The target is the DapH/DapD/GlmU-related protein from Aliarcobacter (the sequence may cover only one domain of it), and the starting design is a 73-residue minibinder.

Target sequence: MFVYIKNGLHFDNAKSLQFGKGMFINKNVFFEGSGNVSIGDSVQIGPNVQFLTTNHKDRTKDEVDDIKIGNNVWIGAGCIILPGSEIGDNINIAAGSIVKGKILDGNLWAGSPAVKKR
Starting binder sequence: MELEIEAKNEEALREVLAFVFRFLGERGVKNVDLDQDKTRIRLRGEMSEEDADELAERLRRYFYYKGVTVRRR

The two are predicted to dock like this:
């Protein structure tokens, strides 16, 4: 059971973050903790990735939706993972992608918003 | 509160980090910053002196054989 990190890791609420074994977190990763972020095993997170669980869209109140990430996932540099996102197992997210919704099959997803490429 | 944690090598530090993350989650520590430079971790977060002292004590006790040292600031 191990975790490897680099500099600049910030999370505003440690209680909201859970993850499994074999995590690698690159530089300047941010976990916003109004909602929960649950991450499985063997996940690599590229530099400058943000996990956001709060949505301020057209309301007097914040909407909070959890993020769930499965096993054997690679999240490329600079990705933004939006509230309510779900990433399944064995998924690669290309650098610079914006993830919203369910990414449950395939191999590679990319874009803003991320769509299945393979 | 700020803790500086050193281990004898990077492999030892991985086990320490897993323990640290679990502890921080159990105590609901807010606004956590973690920095790693080789075998050294600097941890900042909103935790009571009691929680910081307990984390430091557990790290020294559980990981003594991995050369772990902890300094509070």
């Amino acid at each position: 059971m191990f975790v490897y990190i680099k500099n600049g890791l910030h999370f505003d609420n440690a209680k909201s973050l859970q993850f499994g074994k074999g995590m690698f977190i690159n530089k300047n990763v941010f976990f916003e903790g109004s909602g929960n972020v649950s991450i499985g095993d063997s996940v690599q997170i590229g530099p400058n990735v943000q996990f956001l669980t709060t949505n301020h869209k057209d309301r007097t109140k914040d909407e909070v939706d959890d993020i769930k990430i499965g096993n054997n996932v690679w999240i490329g540099a600079g990705c933004i993972i939006l509230p309510g996102s779900e990433i399944g197992d064995n998924i690669n997210i290309a650098a610079g992608s914006i993830v919203k919704g369910k990414i449950l099959d395939g191999n590679l997803w990319a874009g803003s918003p991320a769509v299945k490429k393979r | 509160m700020e803790l500086e944690i050193e281990a004898k090598n990077e492999e030892a530090l991985r086990e320490v980090l897993a323990f640290v993350f679990r502890f921080l989650g159990e105590r609901g520590v807010k606004n956590v910053d973690l920095d790693q430079d080789k075998t050294r971790i600097r941890l900042r977060g909103e935790m009571s002196e009691e929680d910081a002292d307990e984390l430091a004590e557990r790290l020294r006790r559980y990981f003594y054989y991995k050369g772990v040292t902890v300094r509070r600031r």

Every structure here is modelled, and every verdict on binding comes from a score computed on a predicted interface, not from an experiment.

### Mutant 1: Val32→Tyr

Val32 sits on the binder's second strand. Its side chain rests against the target's Phe11, while its backbone hydrogen-bonds with the backbone of Phe11 and also bonds to the target's His10. The substitution puts a large aromatic ring with a hydroxyl where a small, greasy side chain was.

The mutant is a much poorer predicted binder, so the starting design remains the current lead. The model no longer places the binder reliably, which leaves no new contacts to read. Tyr is far bulkier than Val, and a likely reason is that this spot lacks room for it.

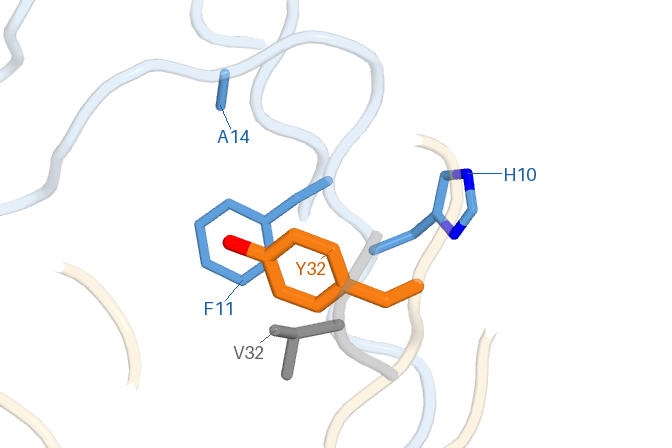
Close-up of Val32→Tyr, with the old side chain in gray, the new one in orange and the target's His10, Phe11 and Ala14 in blue. In every panel, a dashed line is a polar contact in that particular model; the discussion ignores those that don't recur across predictions.

### Mutant 2: Phe21→Leu

Phe21, on the binder's first helix, lies in a greasy patch made of the target's Val3, Ile5, Leu9, Phe11 and Phe19. Leu keeps the greasy character but is smaller and has no ring.

This one is a better predicted binder than the starting design and becomes the current lead. Leu21 touches only Val3, Phe11 and Phe19, so the gain doesn't come from more contacts at this position. Elsewhere, the backbone of Arg14 now bonds with that of the target's Val3, and Leu17 reaches Tyr4, while Leu34 loses Ile5. Perhaps the smaller side chain lets the helix settle more comfortably.

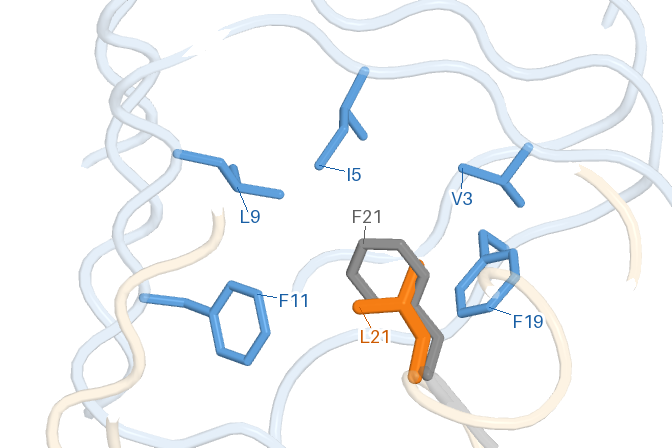
Close-up of Phe21→Leu, with the target's Val3, Ile5, Leu9, Phe11 and Phe19.

### Mutant 3: Leu21→Pro, Leu34→His, Asp35→Thr

Three substitutions arrive together. Leu21 has the contacts just described. Leu34, on strand 2, packs against the target's Leu9 and Phe11 and pairs backbone to backbone with Leu9. Next to it, Asp35 lies against Asn7, and its side chain hydrogen-bonds to the backbone of Gly8.

Compared with the current lead, the triple mutant is a much poorer predicted binder, and the lead stands. No trustworthy placement at the interface survives. Pro is a poor fit inside a helix and His is more polar than Leu, so either could contribute, but the trial can't separate the three.

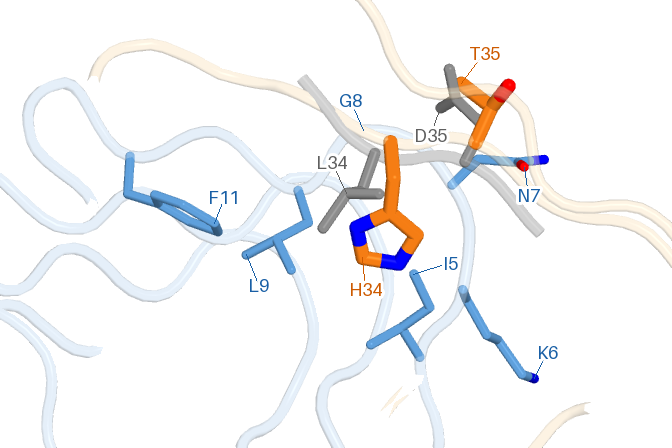
Close-up of Leu34→His and Asp35→Thr, with the mutant laid onto the earlier design's pose and the target's Ile5, Lys6, Asn7, Gly8, Leu9 and Phe11.

### Mutant 4: Leu34→Ile

Here Leu34 is changed alone. The old residue packs on the target's Leu9 and Phe11 and shares a backbone pairing with Leu9. Ile has the same atoms as Leu, branched differently.

The result is a poorer predicted binder, and Leu34 stays in the lead. Oddly, Ile34 gains on paper: it keeps the old contacts, adds packing on Ile5 and adds a backbone bond with Gly8. The contacts don't explain the drop.

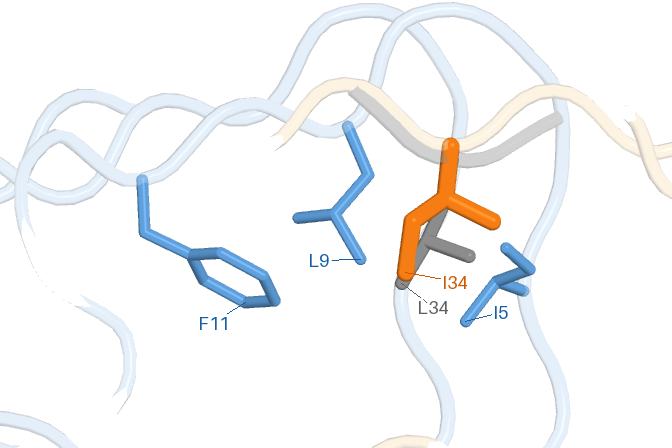
Close-up of Leu34→Ile, with the target's Ile5, Leu9 and Phe11.

### Mutant 5: Val29→Ala, Asp33→His

Val29 is in the loop before strand 2 and meets the target only through a backbone-to-backbone bond with Ala14. Asp33, on the strand, packs on the target's His10 and hydrogen-bonds to it. The pair of substitutions trims the first side chain and swaps an acid for an aromatic ring at the second.

Together they make a better predicted binder, and both carry forward into the new lead. Ala29 keeps the backbone bond, and His33 still packs on His10 but without the hydrogen bond. Asn31 picks up a bond to His10 as Val32's backbone gives one up. A ring against a ring may suit position 33, though the trial doesn't show which substitution matters.

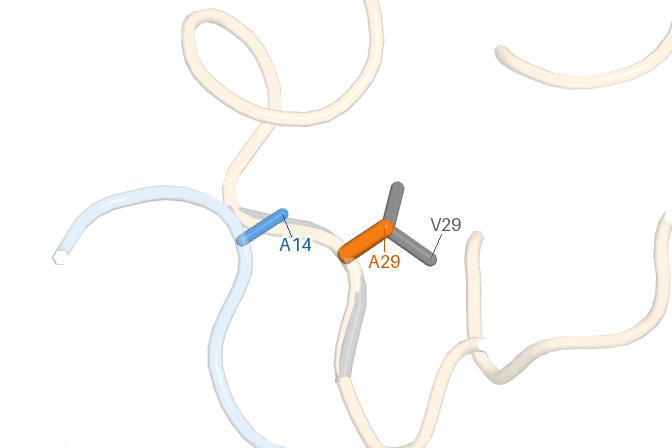
Close-up of Val29→Ala, with the target's Ala14.

### Mutant 6: Lys30→Gln, Val32→Tyr, His33→Leu

Lys30 hydrogen-bonds to the target's Asn13 and packs on it. Val32 covers Phe11 and pairs with its backbone, and His33 packs on His10. All three are replaced at once, and Tyr32 returns from the first mutant.

Again the binder is predicted to be much poorer than the current lead, which is unchanged. The modelled pose is too uncertain to assign contacts. Tyr32 is the obvious suspect, since it did the same alone in the starting design, but the other two substitutions can't be cleared.

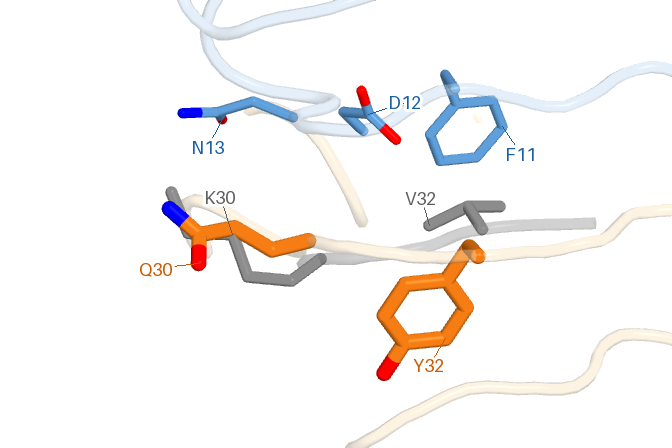
Close-up of Val32→Tyr and Lys30→Gln, with the target's Phe11, Asp12 and Asn13.

### Mutant 7: Arg14→Ile, Ala29→Leu

On helix 1, Arg14 packs on the target's Phe2 and bonds backbone to backbone with Val3. Ala29 has its backbone bond with Ala14. Both positions receive larger or greasier side chains than a simple trim would give.

As a predicted binder, the double mutant is much poorer than the lead, so neither substitution is kept. Ile14 still packs on Phe2 but loses the Val3 bond, Leu29 keeps its bond with Ala14, and Arg22 comes away from Met1. These modest losses don't account for so large a fall.

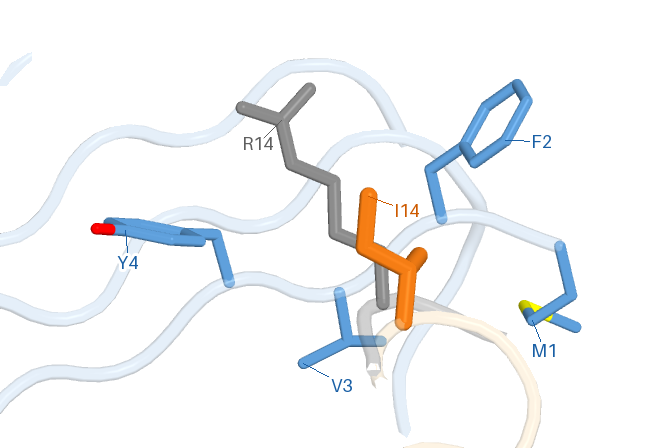
Close-up of Arg14→Ile, with the target's Met1, Phe2, Val3 and Tyr4.

### Mutant 8: Leu17→Phe, Arg22→Leu, His33→Arg

Leu17 packs on the target's Val3, Tyr4 and Ile5, Arg22 on Met1, and His33 on His10. The substitutions enlarge the first, remove the charge from the second and add a longer, charged side chain at the third.

The triple mutant proves a much poorer predicted binder, and the lead holds. Phe17 loses Tyr4, Leu22 trades Met1 for Phe19, and Arg33 stays on His10. Asn31's bond to His10 and Gln36's packing on Ile5 also go. Phe17's extra bulk may disturb the greasy patch, but the blame can't be assigned to one substitution.

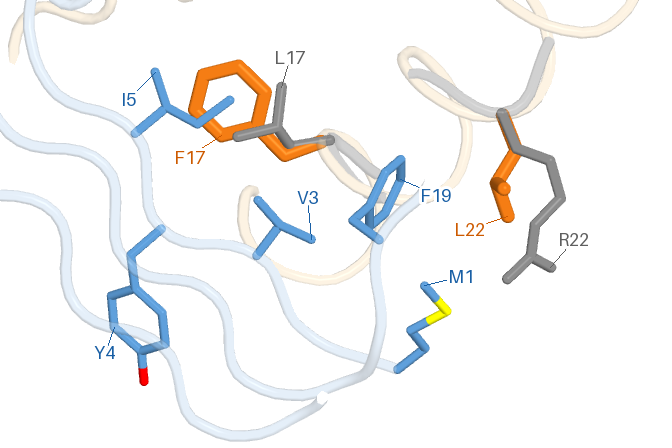
Close-up of Leu17→Phe and Arg22→Leu, with the target's Met1, Val3, Tyr4, Ile5 and Phe19.

### Mutant 9: Arg14→Met

Arg14 is tested alone. It lies on the target's Phe2 and holds the backbone bond with Val3. Met swaps the charge for a flexible, greasy chain.

The mutant is neither a better nor a poorer predicted binder to any meaningful degree, and the lead keeps Arg14. Met14 preserves both contacts and adds packing on Tyr4. The charge seems dispensable here, which fits a neighborhood of aromatic target residues.

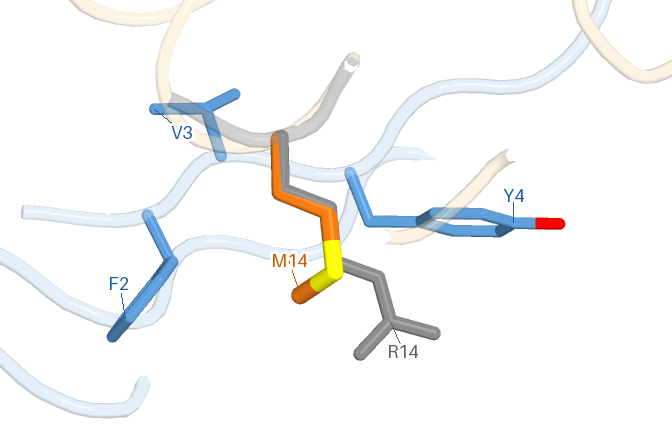
Close-up of Arg14→Met, with the target's Phe2, Val3 and Tyr4.

### Mutant 10: Ala18→Gln, His33→Asp, Glu54→Ala

Ala18 is a small residue on helix 1, tucked against the target's Met1 and Val3. His33 packs on His10, and Glu54, on helix 2, has no steady contact with the target. The second substitution restores the starting design's Asp33.

Measured against the lead, this is a much poorer predicted binder, and nothing is carried forward. Gln18 has only marginal contact with Phe2 and Val3. Asp33 regains its hydrogen bond to His10, yet Arg14's bond with Val3, Arg22's packing on Met1 and Asn31's bond to His10 are lost. A longer, polar side chain probably sits badly at position 18, although the three changes are not separated.

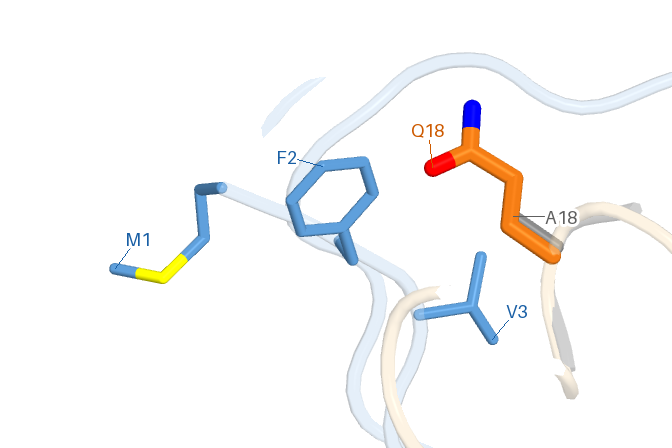
Close-up of Ala18→Gln, with the target's Met1, Phe2 and Val3.

### Mutant 11: Arg22→His

Arg22, on helix 1, packs on the target's Met1. His is shorter and carries a ring.

The two designs come out level as predicted binders, and Arg22 stays in the lead. His22 keeps Met1 and adds Phe19, while Asn31 loses its hydrogen bond to His10. The gain and the loss may roughly cancel.

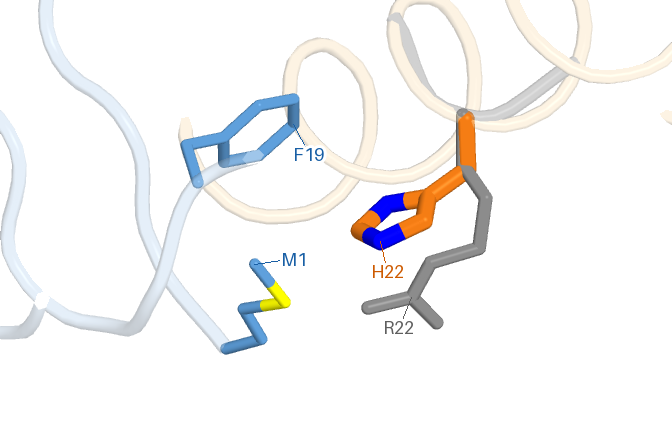
Close-up of Arg22→His, with the target's Met1 and Phe19.

### Mutant 12: Leu24→Val, Val32→Phe, Leu34→Phe

All three residues touch the target's Phe11. Leu24 does so from helix 1, Val32 also pairs with its backbone, and Leu34 packs on Leu9 as well and pairs with the backbones of Gly8 and Leu9. One side chain shrinks while two strand residues become large rings.

A much poorer predicted binder results, and the lead is untouched. The interface can't be modelled with confidence. Crowding by two added rings is a plausible cause, and it agrees with the failure of Tyr32, but the effects are not isolated.

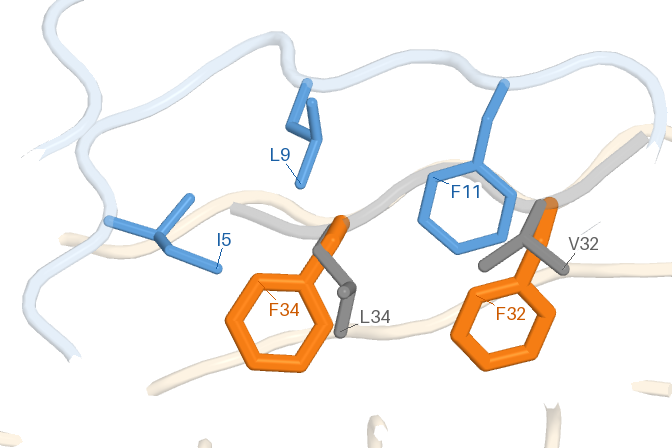
Close-up of Leu34→Phe and Val32→Phe, with the target's Ile5, Leu9 and Phe11.

### Mutant 13: Arg14→Met, Arg22→Lys, Gln36→Asn

Arg14 packs on the target's Phe2 and bonds with Val3's backbone, and Arg22 packs on Met1. Gln36, on strand 2, packs on Ile5, while its backbone bonds to Asn7. Met14 returns, now with two companions.

The combination is a better predicted binder and takes over as the current lead, with all three substitutions kept. Met14 now packs on Tyr4, having lost Phe2 and the Val3 bond. Lys22 touches Met1 and Phe19. Asn36 uses its side chain to bond to the backbone of Ile5 and keeps its own backbone bond to Asn7. Glu10 gains a hydrogen bond and packing with Tyr4, and Leu21 gains Ile5, whereas Leu17 keeps only Ile5 and Asn31 loses His10. Since Met14 alone changed little, the gain probably needs Lys22, Asn36 or the combination.

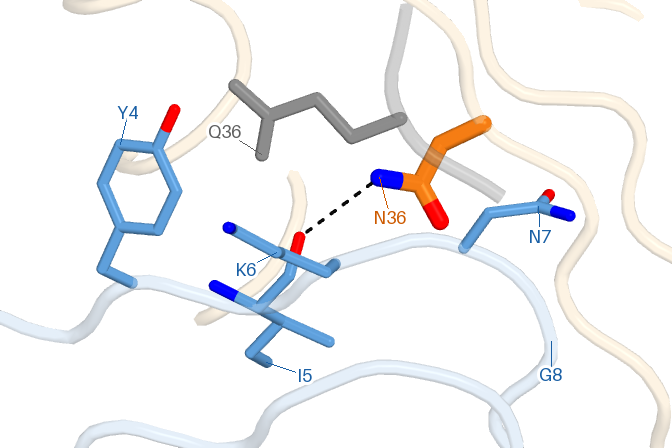
Close-up of Gln36→Asn, with the target's Tyr4, Ile5, Lys6, Asn7 and Gly8.

### Mutant 14: Asp35→Asn

In the lead, Asp35 makes only slight contact with the target's Asn7 and Gly8. Asn is nearly the same size but has no negative charge.

That makes for a poorer predicted binder, and Asp35 remains. Asn35 has the same faint contacts, and Lys30 even gains a hydrogen bond and packing with Asn13. Loss of the charge is the plainest difference, though the contacts don't show why it would matter.

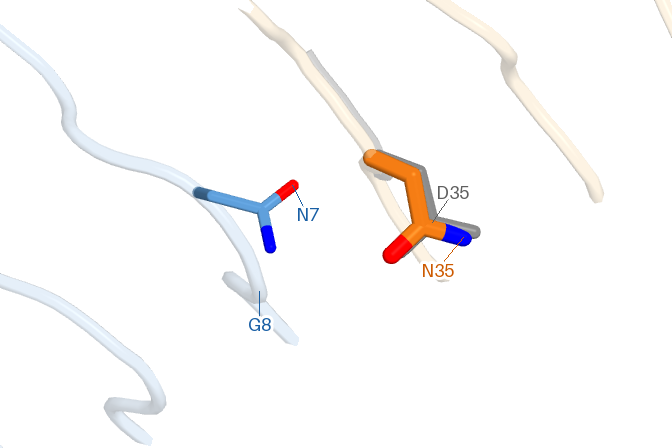
Close-up of Asp35→Asn, with the target's Asn7 and Gly8.

### Mutant 15: Glu10→Arg, Lys22→Arg, Leu34→Ile

Glu10 hydrogen-bonds to the target's Tyr4 and packs on it, and Lys22 packs on Met1 and Phe19. Leu34 packs on Leu9 and pairs with the backbones of Gly8 and Leu9. The first substitution reverses a charge, the second restores the original Arg, and the third repeats Ile34.

The lead survives, as this mutant is a poorer predicted binder. Arg10 keeps the hydrogen bond but not the packing, and Arg22 has no steady contact. Ile34 keeps its pairing and adds Phe11, Leu24 also reaches Phe11, and Lys30 gains Asn13. Ile34 was unfavorable alone in an earlier lead, so it may contribute here too.

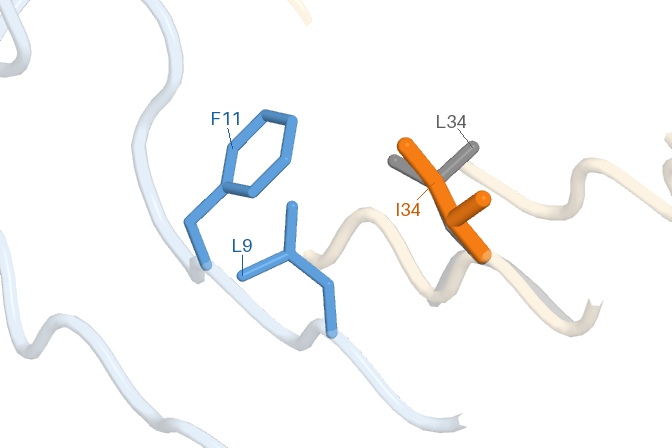
Close-up of Leu34→Ile, with the target's Leu9 and Phe11.

### Mutant 16: Glu6→Arg, Asp37→Glu

Glu6 on strand 1 and Asp37 on strand 2 both lack steady contact with the target. One substitution reverses a charge, and the other lengthens an acid.

Even so, the pair gives a poorer predicted binder, and the lead is kept. Neither new residue touches the target, while Leu24 gains Phe11 and Lys30 gains a bond and packing with Asn13. The contacts offer no explanation.

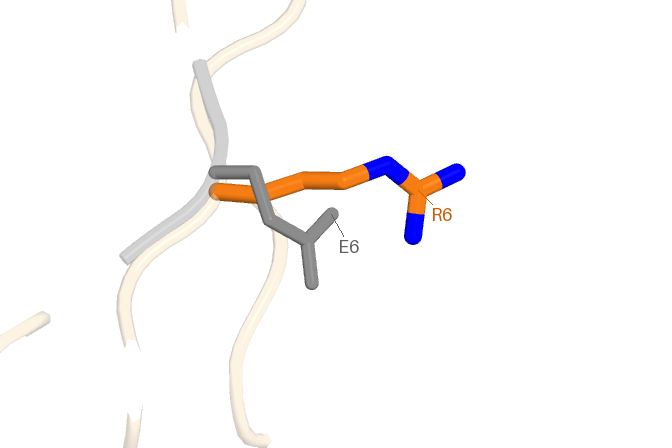
Close-up of Glu6→Arg, with no target residue close enough to be drawn.

### Mutant 17: Leu13→Met, Leu34→Ile, Asp37→Glu

Leu13 on helix 1 and Asp37 have no steady target contact, whereas Leu34 packs on Leu9 and pairs with the backbones of Gly8 and Leu9.

Once more the mutant is a poorer predicted binder, and the lead doesn't change. Ile34 reproduces Leu34's contacts, Met13 and Glu37 touch nothing steadily, and Glu15 and Ala18 gain Phe2 and Val3 respectively. Ile34 is again a candidate, but the contacts don't settle it.

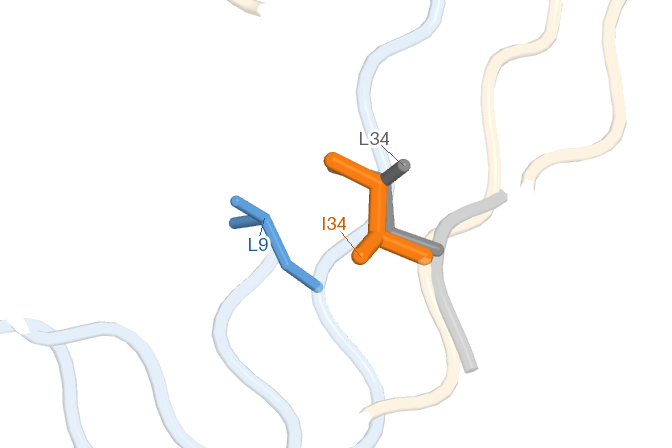
Close-up of Leu34→Ile, with the target's Leu9.

### The final design

The overall best is the lead from mutant 13, a much better predicted binder than the starting design. It carries Met14, Leu21, Lys22, Ala29, His33 and Asn36.

Final binder sequence: MELEIEAKNEEALMEVLAFVLKFLGERGAKNVHLDNDKTRIRLRGEMSEEDADELAERLRRYFYYKGVTVRRR

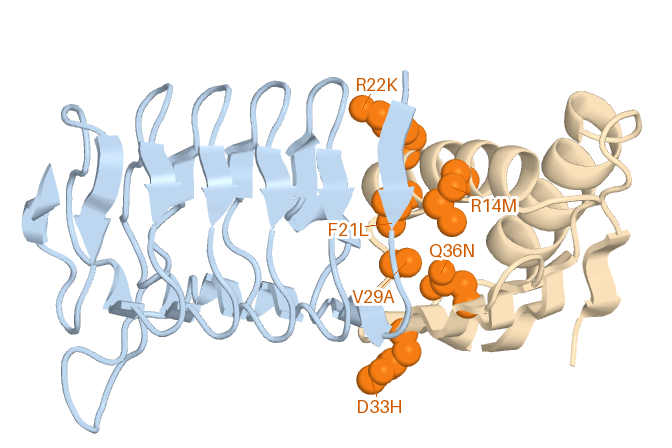
The whole final complex, with the target in pale blue, the binder in pale orange and the side chains that differ from the start as orange spheres.

### What this target wants from a binder

The predictions favor a greasy helix face beside a strand that pairs with the target's backbone. On the helix, Leu21 covers Ile5, Leu9, Phe11 and Phe19, and Leu is favored over Phe there. Leu17 and the small Ala18 are best left alone, though their replacements were tested only in groups. Position 14 tolerates Met, and position 22 accepts Arg or His about equally; Lys22 is favored only as part of a group. Glu10 is worth keeping for its contacts with Tyr4.

On the strand, Val32 should stay compact: Tyr fails alone, and Phe fails in company. Keep Leu34, since even Ile is unfavorable, and keep the acid at Asp35. His33 against His10 and Asn36 against the backbone of Ile5 both look useful, but each arrived with other substitutions. In the loop, Ala29 and Asn31 contribute backbone bonds with the target.

Avoid large rings on the strand at positions 32 and 34. Don't treat residues without contacts as free to change, and don't take an extra contact as proof of a better predicted binder.